A binder must repay the cost of stripping water from its site, matching nonpolar surface with nonpolar surface and finding partners for the polar groups it buries. Here that problem is posed by a prolyl oligopeptidase family serine peptidase from Actinomycetes. All structures and binding outcomes below are computed, and none has been measured.

The target: MADRHAAIGFCFGGMAALTLARSGVPLAAAVSVHGTLETKATTGPVQPKILVCHGALDPHVPMTQVNAFSEEMTAAGADWQLIVYGGAQHGFTHRDAVAGSTPGVAYDERADTRSFDAITRFLAETMTASTP

The starting design, an 85-residue minibinder: LNLKAAAPYPGKDSDSEVEVTFDFDLGDYRIRITFIANGKVVRMRIEIYKKDDEDDPDDDDNLIYSADYKSKDFPFFNAVFILRV

Predicted complex (target, then binder):
Amino acid sequence: MADRHAAIGFCFGGMAALTLARSGVPLAAAVSVHGTLETKATTGPVQPKILVCHGALDPHVPMTQVNAFSEEMTAAGADWQLIVYGGAQHGFTHRDAVAGSTPGVAYDERADTRSFDAITRFLAETMTASTP
Amino acid sequence: LNLKAAAPYPGKDSDSEVEVTFDFDLGDYRIRITFIANGKVVRMRIEIYKKDDEDDPDDDDNLIYSADYKSKDFPFFNAVFILRV
């Protein structure tokens, strides 16, 4: 079997994963977890299947940015999914993010667990299933 | 299954800037991700080079994509992983 690659990123790493997805490199999958969704560079072909895990209360990634991302992916004809975790802020997978310590940043155990399960299932589907 | 962590995080007491660069090979591409942080500000630079049958992947002429981003007061977990199966 030919090797398949996925990029999975958290916070700024999520932006890195999406940058790779936008760049035309031959990724099978890209996952961004509570990462910035805007682009700083020209979007190329979007080859990988895309999963975004977004915290509904993340003030660093407002819904206008989420909407713009959705329009971008649709216009590109990308295979993309966006999951919004109600009640989750930025850094919801980061166990050291104490609620109230940094505004807009908090660990959310439920969202962490749910996003891990979603990412695991997504990667199993996109990295080991046959692709057209 | 290969997983490579890309983002060591400097301590919040660091007054000096820490720069860490990770290179990933992905077929005909070289991906370079640079984190630059001093405990208060995190910058991330992403560069993609296409090898394009040449043996000089780090040449600026092979750079086909780049992005640079800066975040202040947000020294949280920043990681990217390239998984190969």

Every mutation is made in the binder and compared with the baseline, the best design so far. The first baseline is the starting design, which has no reliable docked position, so its residues have no assignable contacts.

The first mutant is Met44Leu, in the binder's fourth strand. It should bind about as well as the baseline. Exchanging one nonpolar side chain for another leaves the binder unplaced, and Met44 stays.

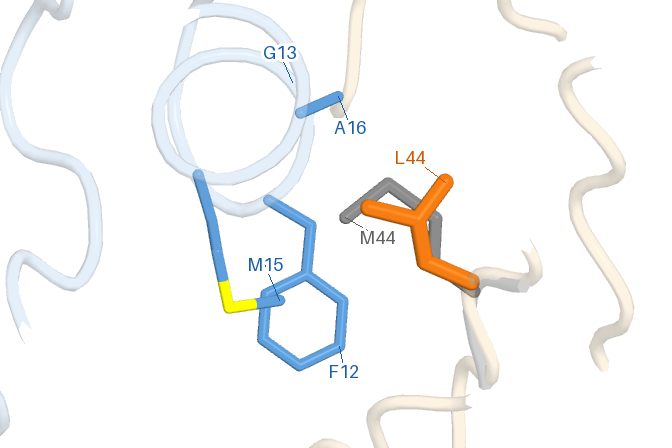
Met44Leu with target Phe12, Gly13, Met15 and Ala16, showing the old side chain in gray, the new one in orange and the target's residues in blue. These views use one predicted model apiece and draw its polar contacts as dashes; the description keeps to bonds found in a majority of the models.

Ile46Glu+Phe76Tyr+Leu83Ile alters the fourth strand, a loop and the sixth strand. The combination is predicted to be neutral for binding and is not kept. With neither design docked convincingly, this says little about what these positions tolerate.

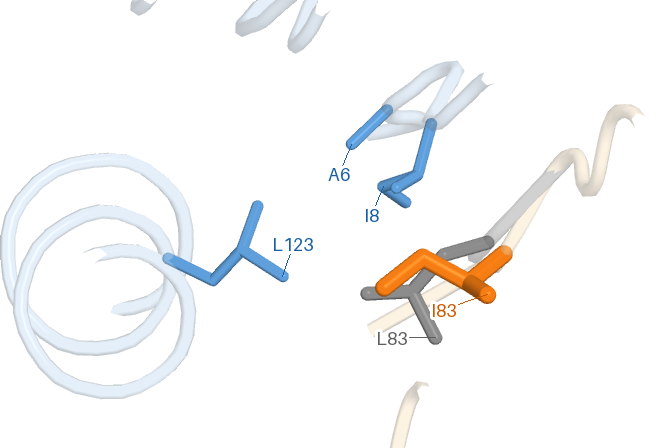
Leu83Ile with target Ala6, Ile8 and Leu123.

Lys70Leu removes a positive charge from the fifth strand. The computed verdict is essentially unchanged binding. The added nonpolar surface produces no definite interface, and the baseline stands.

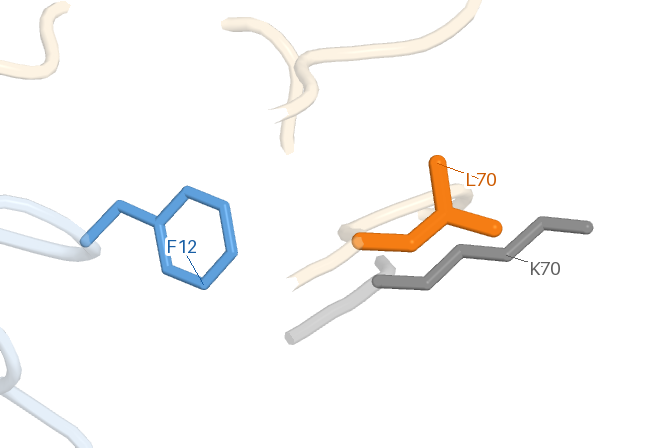
Lys70Leu with target Phe12.

Tyr69Ser+Ser71Met+Leu83Ser shrinks two strand residues and lengthens one in a loop. Binding is expected to stay level with the baseline. The placement remains uncertain, and none of the three is retained.

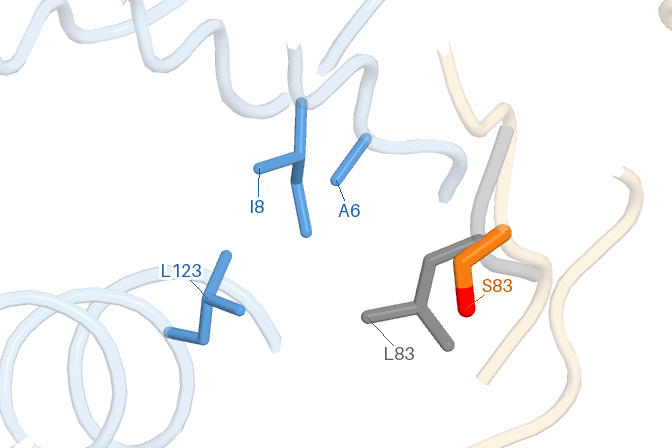
Leu83Ser with target Ala6, Ile8 and Leu123.

Leu26Lys+Ile46Phe+Ile48Gly replaces three aliphatic strand residues. It brings a predicted decline in binding and is dropped. There are no contacts to explain this, although glycine generally favors strands less than isoleucine does.

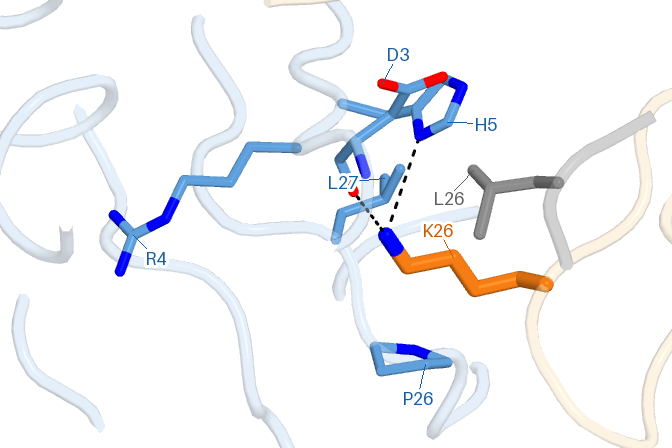
Leu26Lys with target Asp3, Arg4, His5, Pro26 and Leu27.

Leu3Phe+Asn78Ser changes the first strand and a loop. This form is modelled to grip the target more tightly and becomes the baseline. A defined interface appears, in which Ser78 rests against target Phe12 and hydrogen-bonds to its backbone. Phe3 makes no lasting contact, so the serine is the more obvious contributor, but the two are not tested apart.

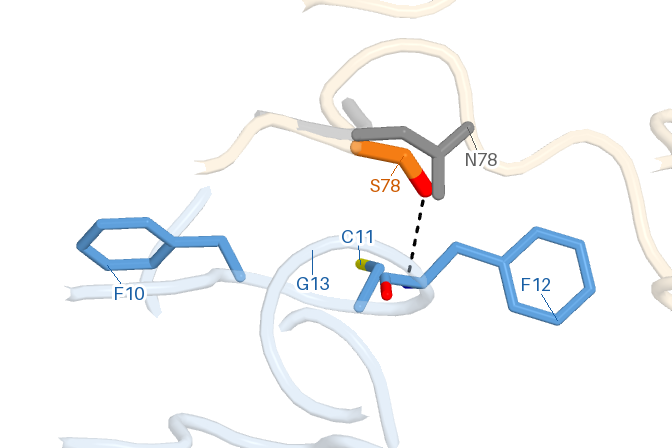
Asn78Ser with target Phe10, Cys11, Phe12 and Gly13.

Ile46Phe+Ser71Phe+Phe77Tyr changes three residues that now have partners on the target: Ile46 lies against Ala16 and Thr19, Ser71 against Phe12, and Phe77 against His94. The mutant should bind less tightly and is set aside. It no longer docks reliably, perhaps because three larger side chains crowd the fit.

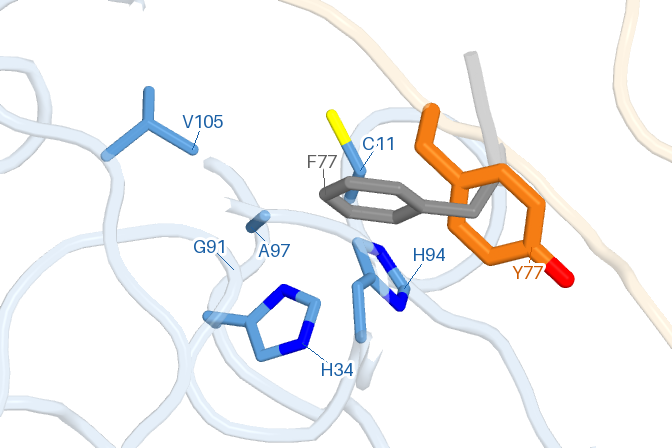
Phe77Tyr with target Cys11, His34, His94 and Val105.

In Ile33Leu+Leu83Met, the original Ile33 only grazes target Ala16, while Leu83 pairs its backbone with target Ala6 and packs against target Ile8. The pair is predicted to be unfavorable for binding and is discarded. The defined placement is lost even though both residues stay nonpolar, which suggests that shape matters at one position or both.

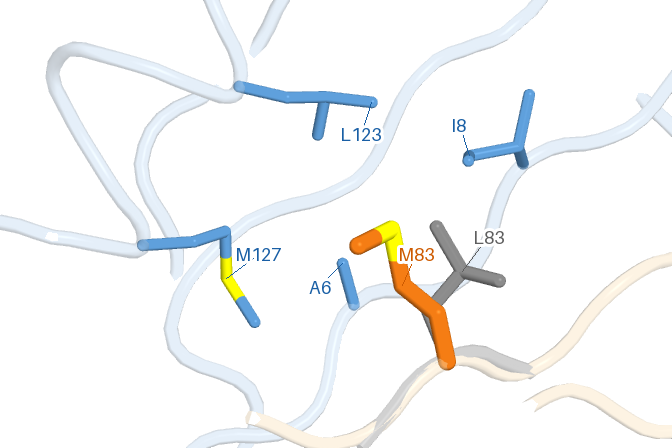
Leu83Met with target Ala6, Ile8, Leu123 and Met127.

Ile82Tyr+Leu83Ser replaces Ile82, which lies on target His5 and Ala7, and Leu83, the partner of target Ala6 and Ile8. The computed verdict is reduced binding, and the baseline stands. Again no clear complex forms. Serine could still make backbone hydrogen bonds, so lost leucine packing or the tyrosine's bulk may be responsible.

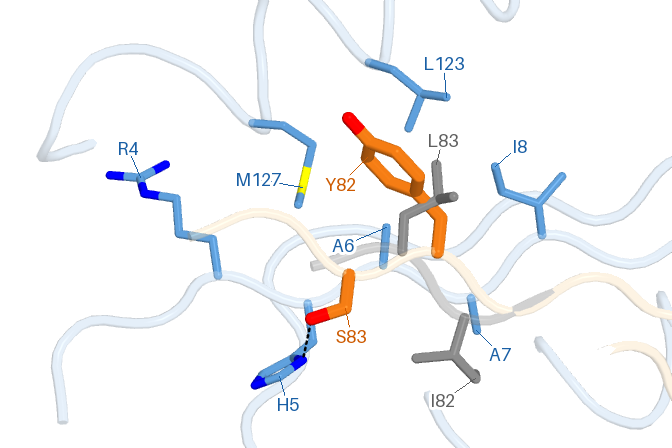
Ile82Tyr+Leu83Ser with target His5, Ala6, Ala7 and Ile8.

Ala79Lys changes a sixth-strand residue whose backbone hydrogen-bonds to that of target Phe10. Binding is expected to increase, and Lys79 is carried forward. The backbone bond persists, and binder Tyr69 gains packing against target Thr19. The lysine forms no salt bridge with the target, so the benefit may be indirect, through a better-seated strand.

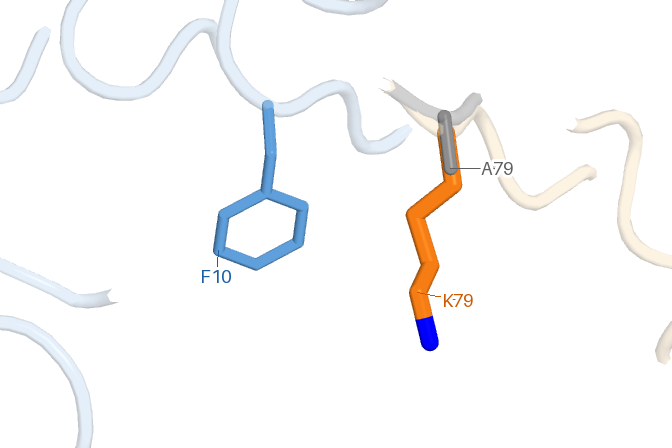
Ala79Lys with target Phe10.

Phe77Val+Leu83Glu removes the ring that meets target His94 and the leucine that now packs on target Ala6 and Ile8. The prediction is a steep decline in binding, and the mutant is dropped. Its placement becomes uncertain. Valine has less reach than phenylalanine, and glutamate would bring a charge to nonpolar neighbors, so either could contribute.

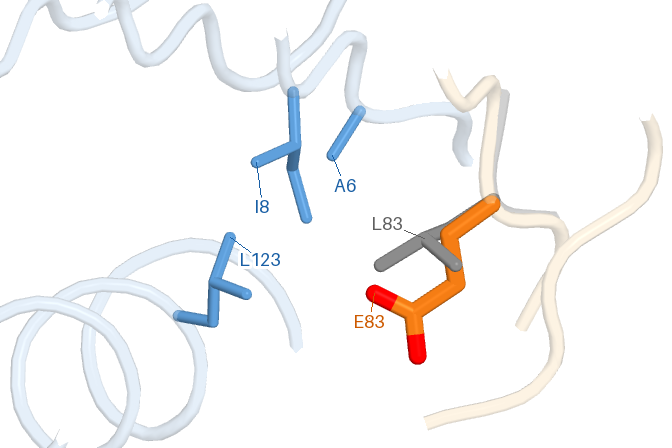
Leu83Glu with target Ala6, Ile8 and Leu123.

Leu26Lys+Val42Gln alters Leu26, which touches target His5, Pro26 and Leu27, and Val42, which touches target Phe12. This form is modelled to grip far less tightly and is not kept. No dependable interface remains, plausibly because two nonpolar contacts are handed to side chains that prefer water.

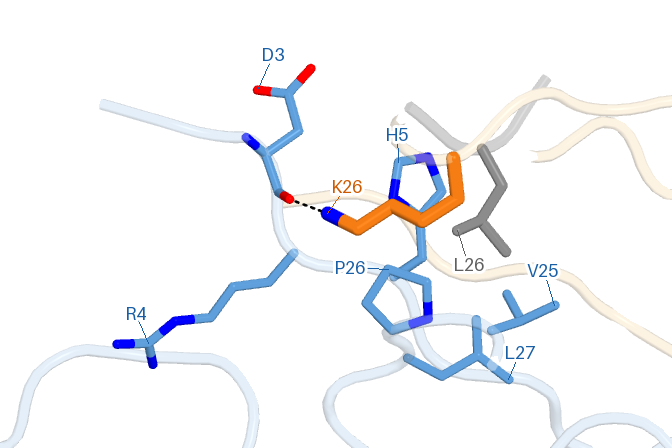
Leu26Lys with target His5, Val25, Pro26 and Leu27.

Gly27Arg+Phe81Ile+Val85Gln comes next. Gly27 just brushes target His5. Phe81 pairs its backbone with target Ile8 and packs on target Phe10, while Val85 pairs with target Arg4 and packs on target Met127. The mutant should bind more tightly and becomes the baseline.

Arg27 now reaches the target's Asp3 backbone with a hydrogen bond and lies against its Pro26. Ile81 and Gln85 keep the backbone pairing, Gln85 still meets target Met127, and Lys79 takes over the packing on target Phe10. Binder Tyr65 gains contact with target Ala41, and binder Tyr69 hydrogen-bonds to target Thr39. The broader interface probably helps, though no single mutation can be credited.

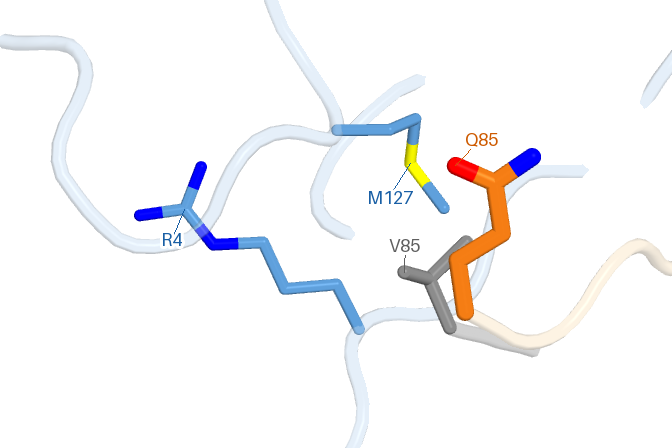
Val85Gln with target Arg4 and Met127.

In Leu26Ile+Arg84Gln, Leu26 starts against target His5, Pro26 and Leu27, and Arg84 lies on target Asp3 and His5, forming a salt bridge with the aspartate. The pair is predicted to be favorable for binding, and both are carried forward.

Ile26 trades target Leu27 for Val25, which binder Ile31 also now touches. Gln84 hydrogen-bonds to target Asp3 and stays against His5, so the salt bridge appears dispensable. Binder Asp68 and Tyr69 engage target Lys40, while Tyr69 releases target Thr19 and binder Val80 leaves target Gly9. The gain may come from this overall resettling.

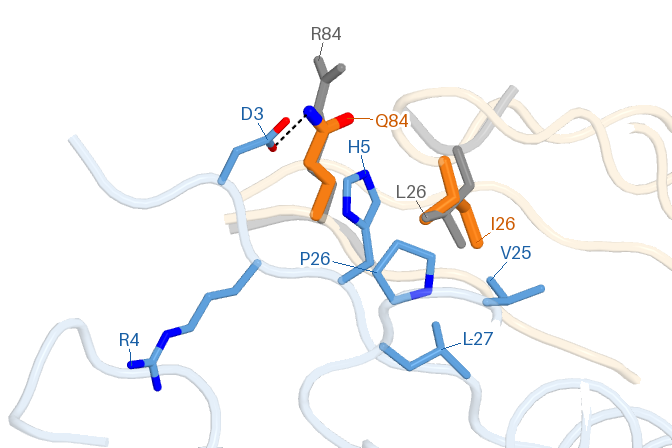
Leu26Ile+Arg84Gln with target Asp3, His5, Val25, Pro26 and Leu27.

Asp55Ser+Phe76Lys changes two loop residues that have no consistent contact with the target. The computed verdict is about the same binding, so the baseline stays. Neither new side chain finds a partner, which probably explains the tolerance, although binder Val80 regains target Gly9.

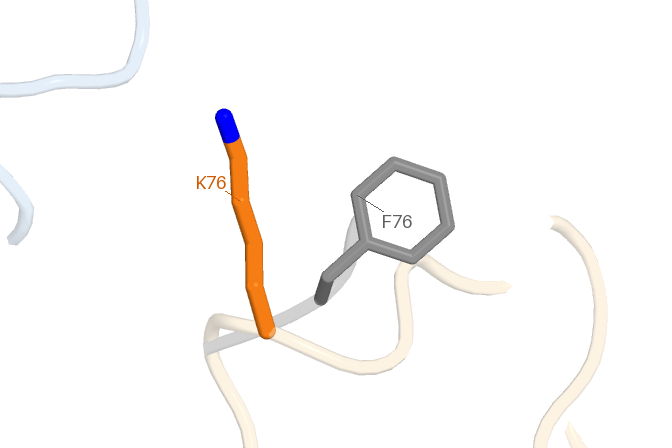
Phe76Lys, with no target residue near enough to be drawn.

Ser78Ala+Gln85Arg alters both ends of the sixth strand. Ser78 packs on target Phe12 and hydrogen-bonds to its backbone, while Gln85 bonds to the backbones of target Arg4 and Met127 and packs on the methionine. Binding is expected to decrease, and the mutant is dropped. Arg85 preserves those contacts and adds target Thr128, whereas Ala78 keeps only the packing. The missing hydroxyl bond is the likeliest cause, although a cost from the arginine cannot be excluded.

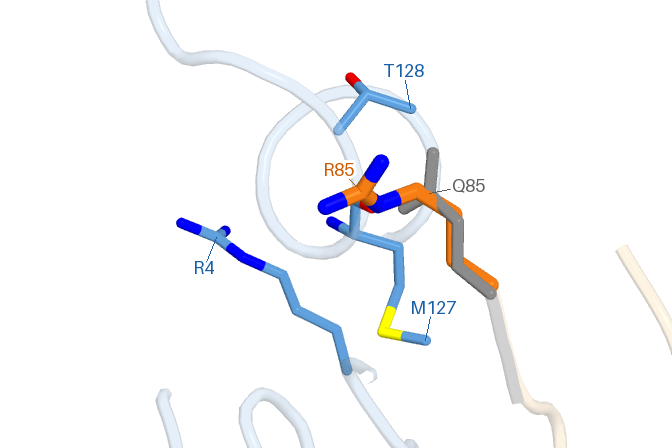
Gln85Arg with target Arg4, Met127 and Thr128.

Ile26Thr+Ser71Tyr+Lys72Glu replaces Ile26, which covers target His5, Val25 and Pro26, and two loop residues that only skim target Phe12 and Glu38, respectively. It brings a large predicted decline in binding and is not kept.

Thr26 retains only target His5, binder Arg27 loses target Pro26, and binder Asp68 loses its bond to target Lys40. Tyr71 spreads over target Phe12, Met15 and Thr36, and binder Tyr65 and Tyr69 pick up target Ser23 and Thr19, but these gains do not compensate. Glu72 has no stable partner. Lost nonpolar packing at position 26 may be to blame, as may repulsion between Glu72 and target Glu38.

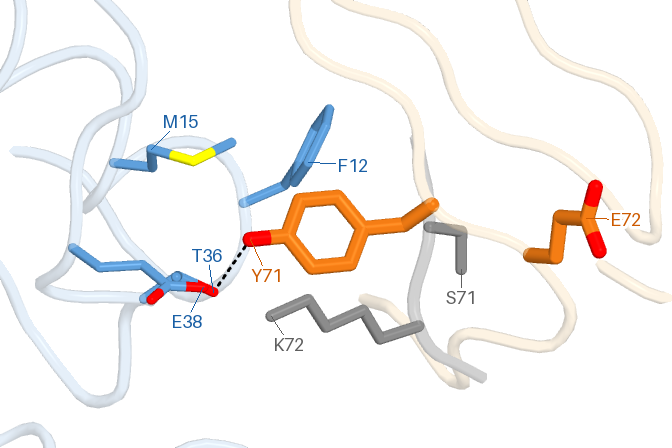
Ser71Tyr+Lys72Glu with target Phe12, Met15, Thr36 and Glu38.

In Ala7Ser+Tyr65Glu, the binder's Ala7 has no regular target contact, while Tyr65 packs against target Thr19 and Ala41. This form is modelled to grip much less tightly and is discarded. Ser7 also finds no partner, and Glu65 only grazes target Thr19 and Ser23. Binder Val42 loses target Phe12, although binder Tyr69 bonds to target Thr19 and binder Phe77 gains target Val105. Exchanging a broad ring for a carboxylate probably accounts for most of the loss.

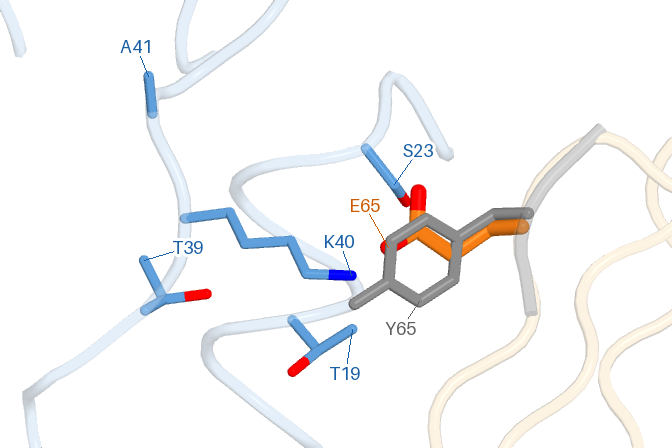
Tyr65Glu with target Thr19, Ser23, Thr39, Lys40 and Ala41.

The best design overall carries Leu3Phe+Leu26Ile+Gly27Arg+Asn78Ser+Ala79Lys+Phe81Ile+Arg84Gln+Val85Gln. It has a well-defined modelled interface and is predicted to bind far better than the starting design.

Its sequence: LNFKAAAPYPGKDSDSEVEVTFDFDIRDYRIRITFIANGKVVRMRIEIYKKDDEDDPDDDDNLIYSADYKSKDFPFFSKVIILQQ

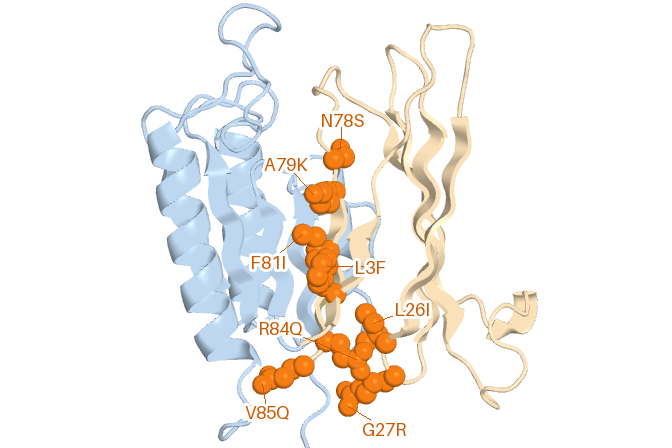
The whole final complex, with the target in pale blue, the binder in pale orange and the side chains that differ from the start as orange spheres.

The predictions favor a binder that pairs a strand with the target's own. Binder positions 79, 81, 83 and 85 make backbone hydrogen bonds to target Phe10, Ile8, Ala6 and Arg4. Along this stretch the preferred side chains are lysine at 79, isoleucine at 81 and 82, leucine at 83 against target Ile8, and glutamines at 84 and 85 for target Asp3 and Met127. Just before it, a small hydrogen-bonding serine at 78 suits the backbone of target Phe12, and an aromatic Phe77 meets target His94.

The predictions also favor nonpolar cover beside that strand. Binder Val42, Met44, Ile46 and Ile48 lie along the target helix from Phe12 to Leu20. Binder Ile26, Arg27, Tyr29 and Ile31 gather around target Val25 and Pro26, while binder Tyr65 and Tyr69 reach target Thr39 to Ala41.

The changes to avoid are polar or charged replacements at binder positions 26, 42, 65 and 83, loss of the hydroxyl at 78, and added bulk at 46, 71, 77 and 82. Each warning rests on combined mutations, so the blame at any one position is an inference. Binder positions 55 and 76, away from the interface, appear more forgiving.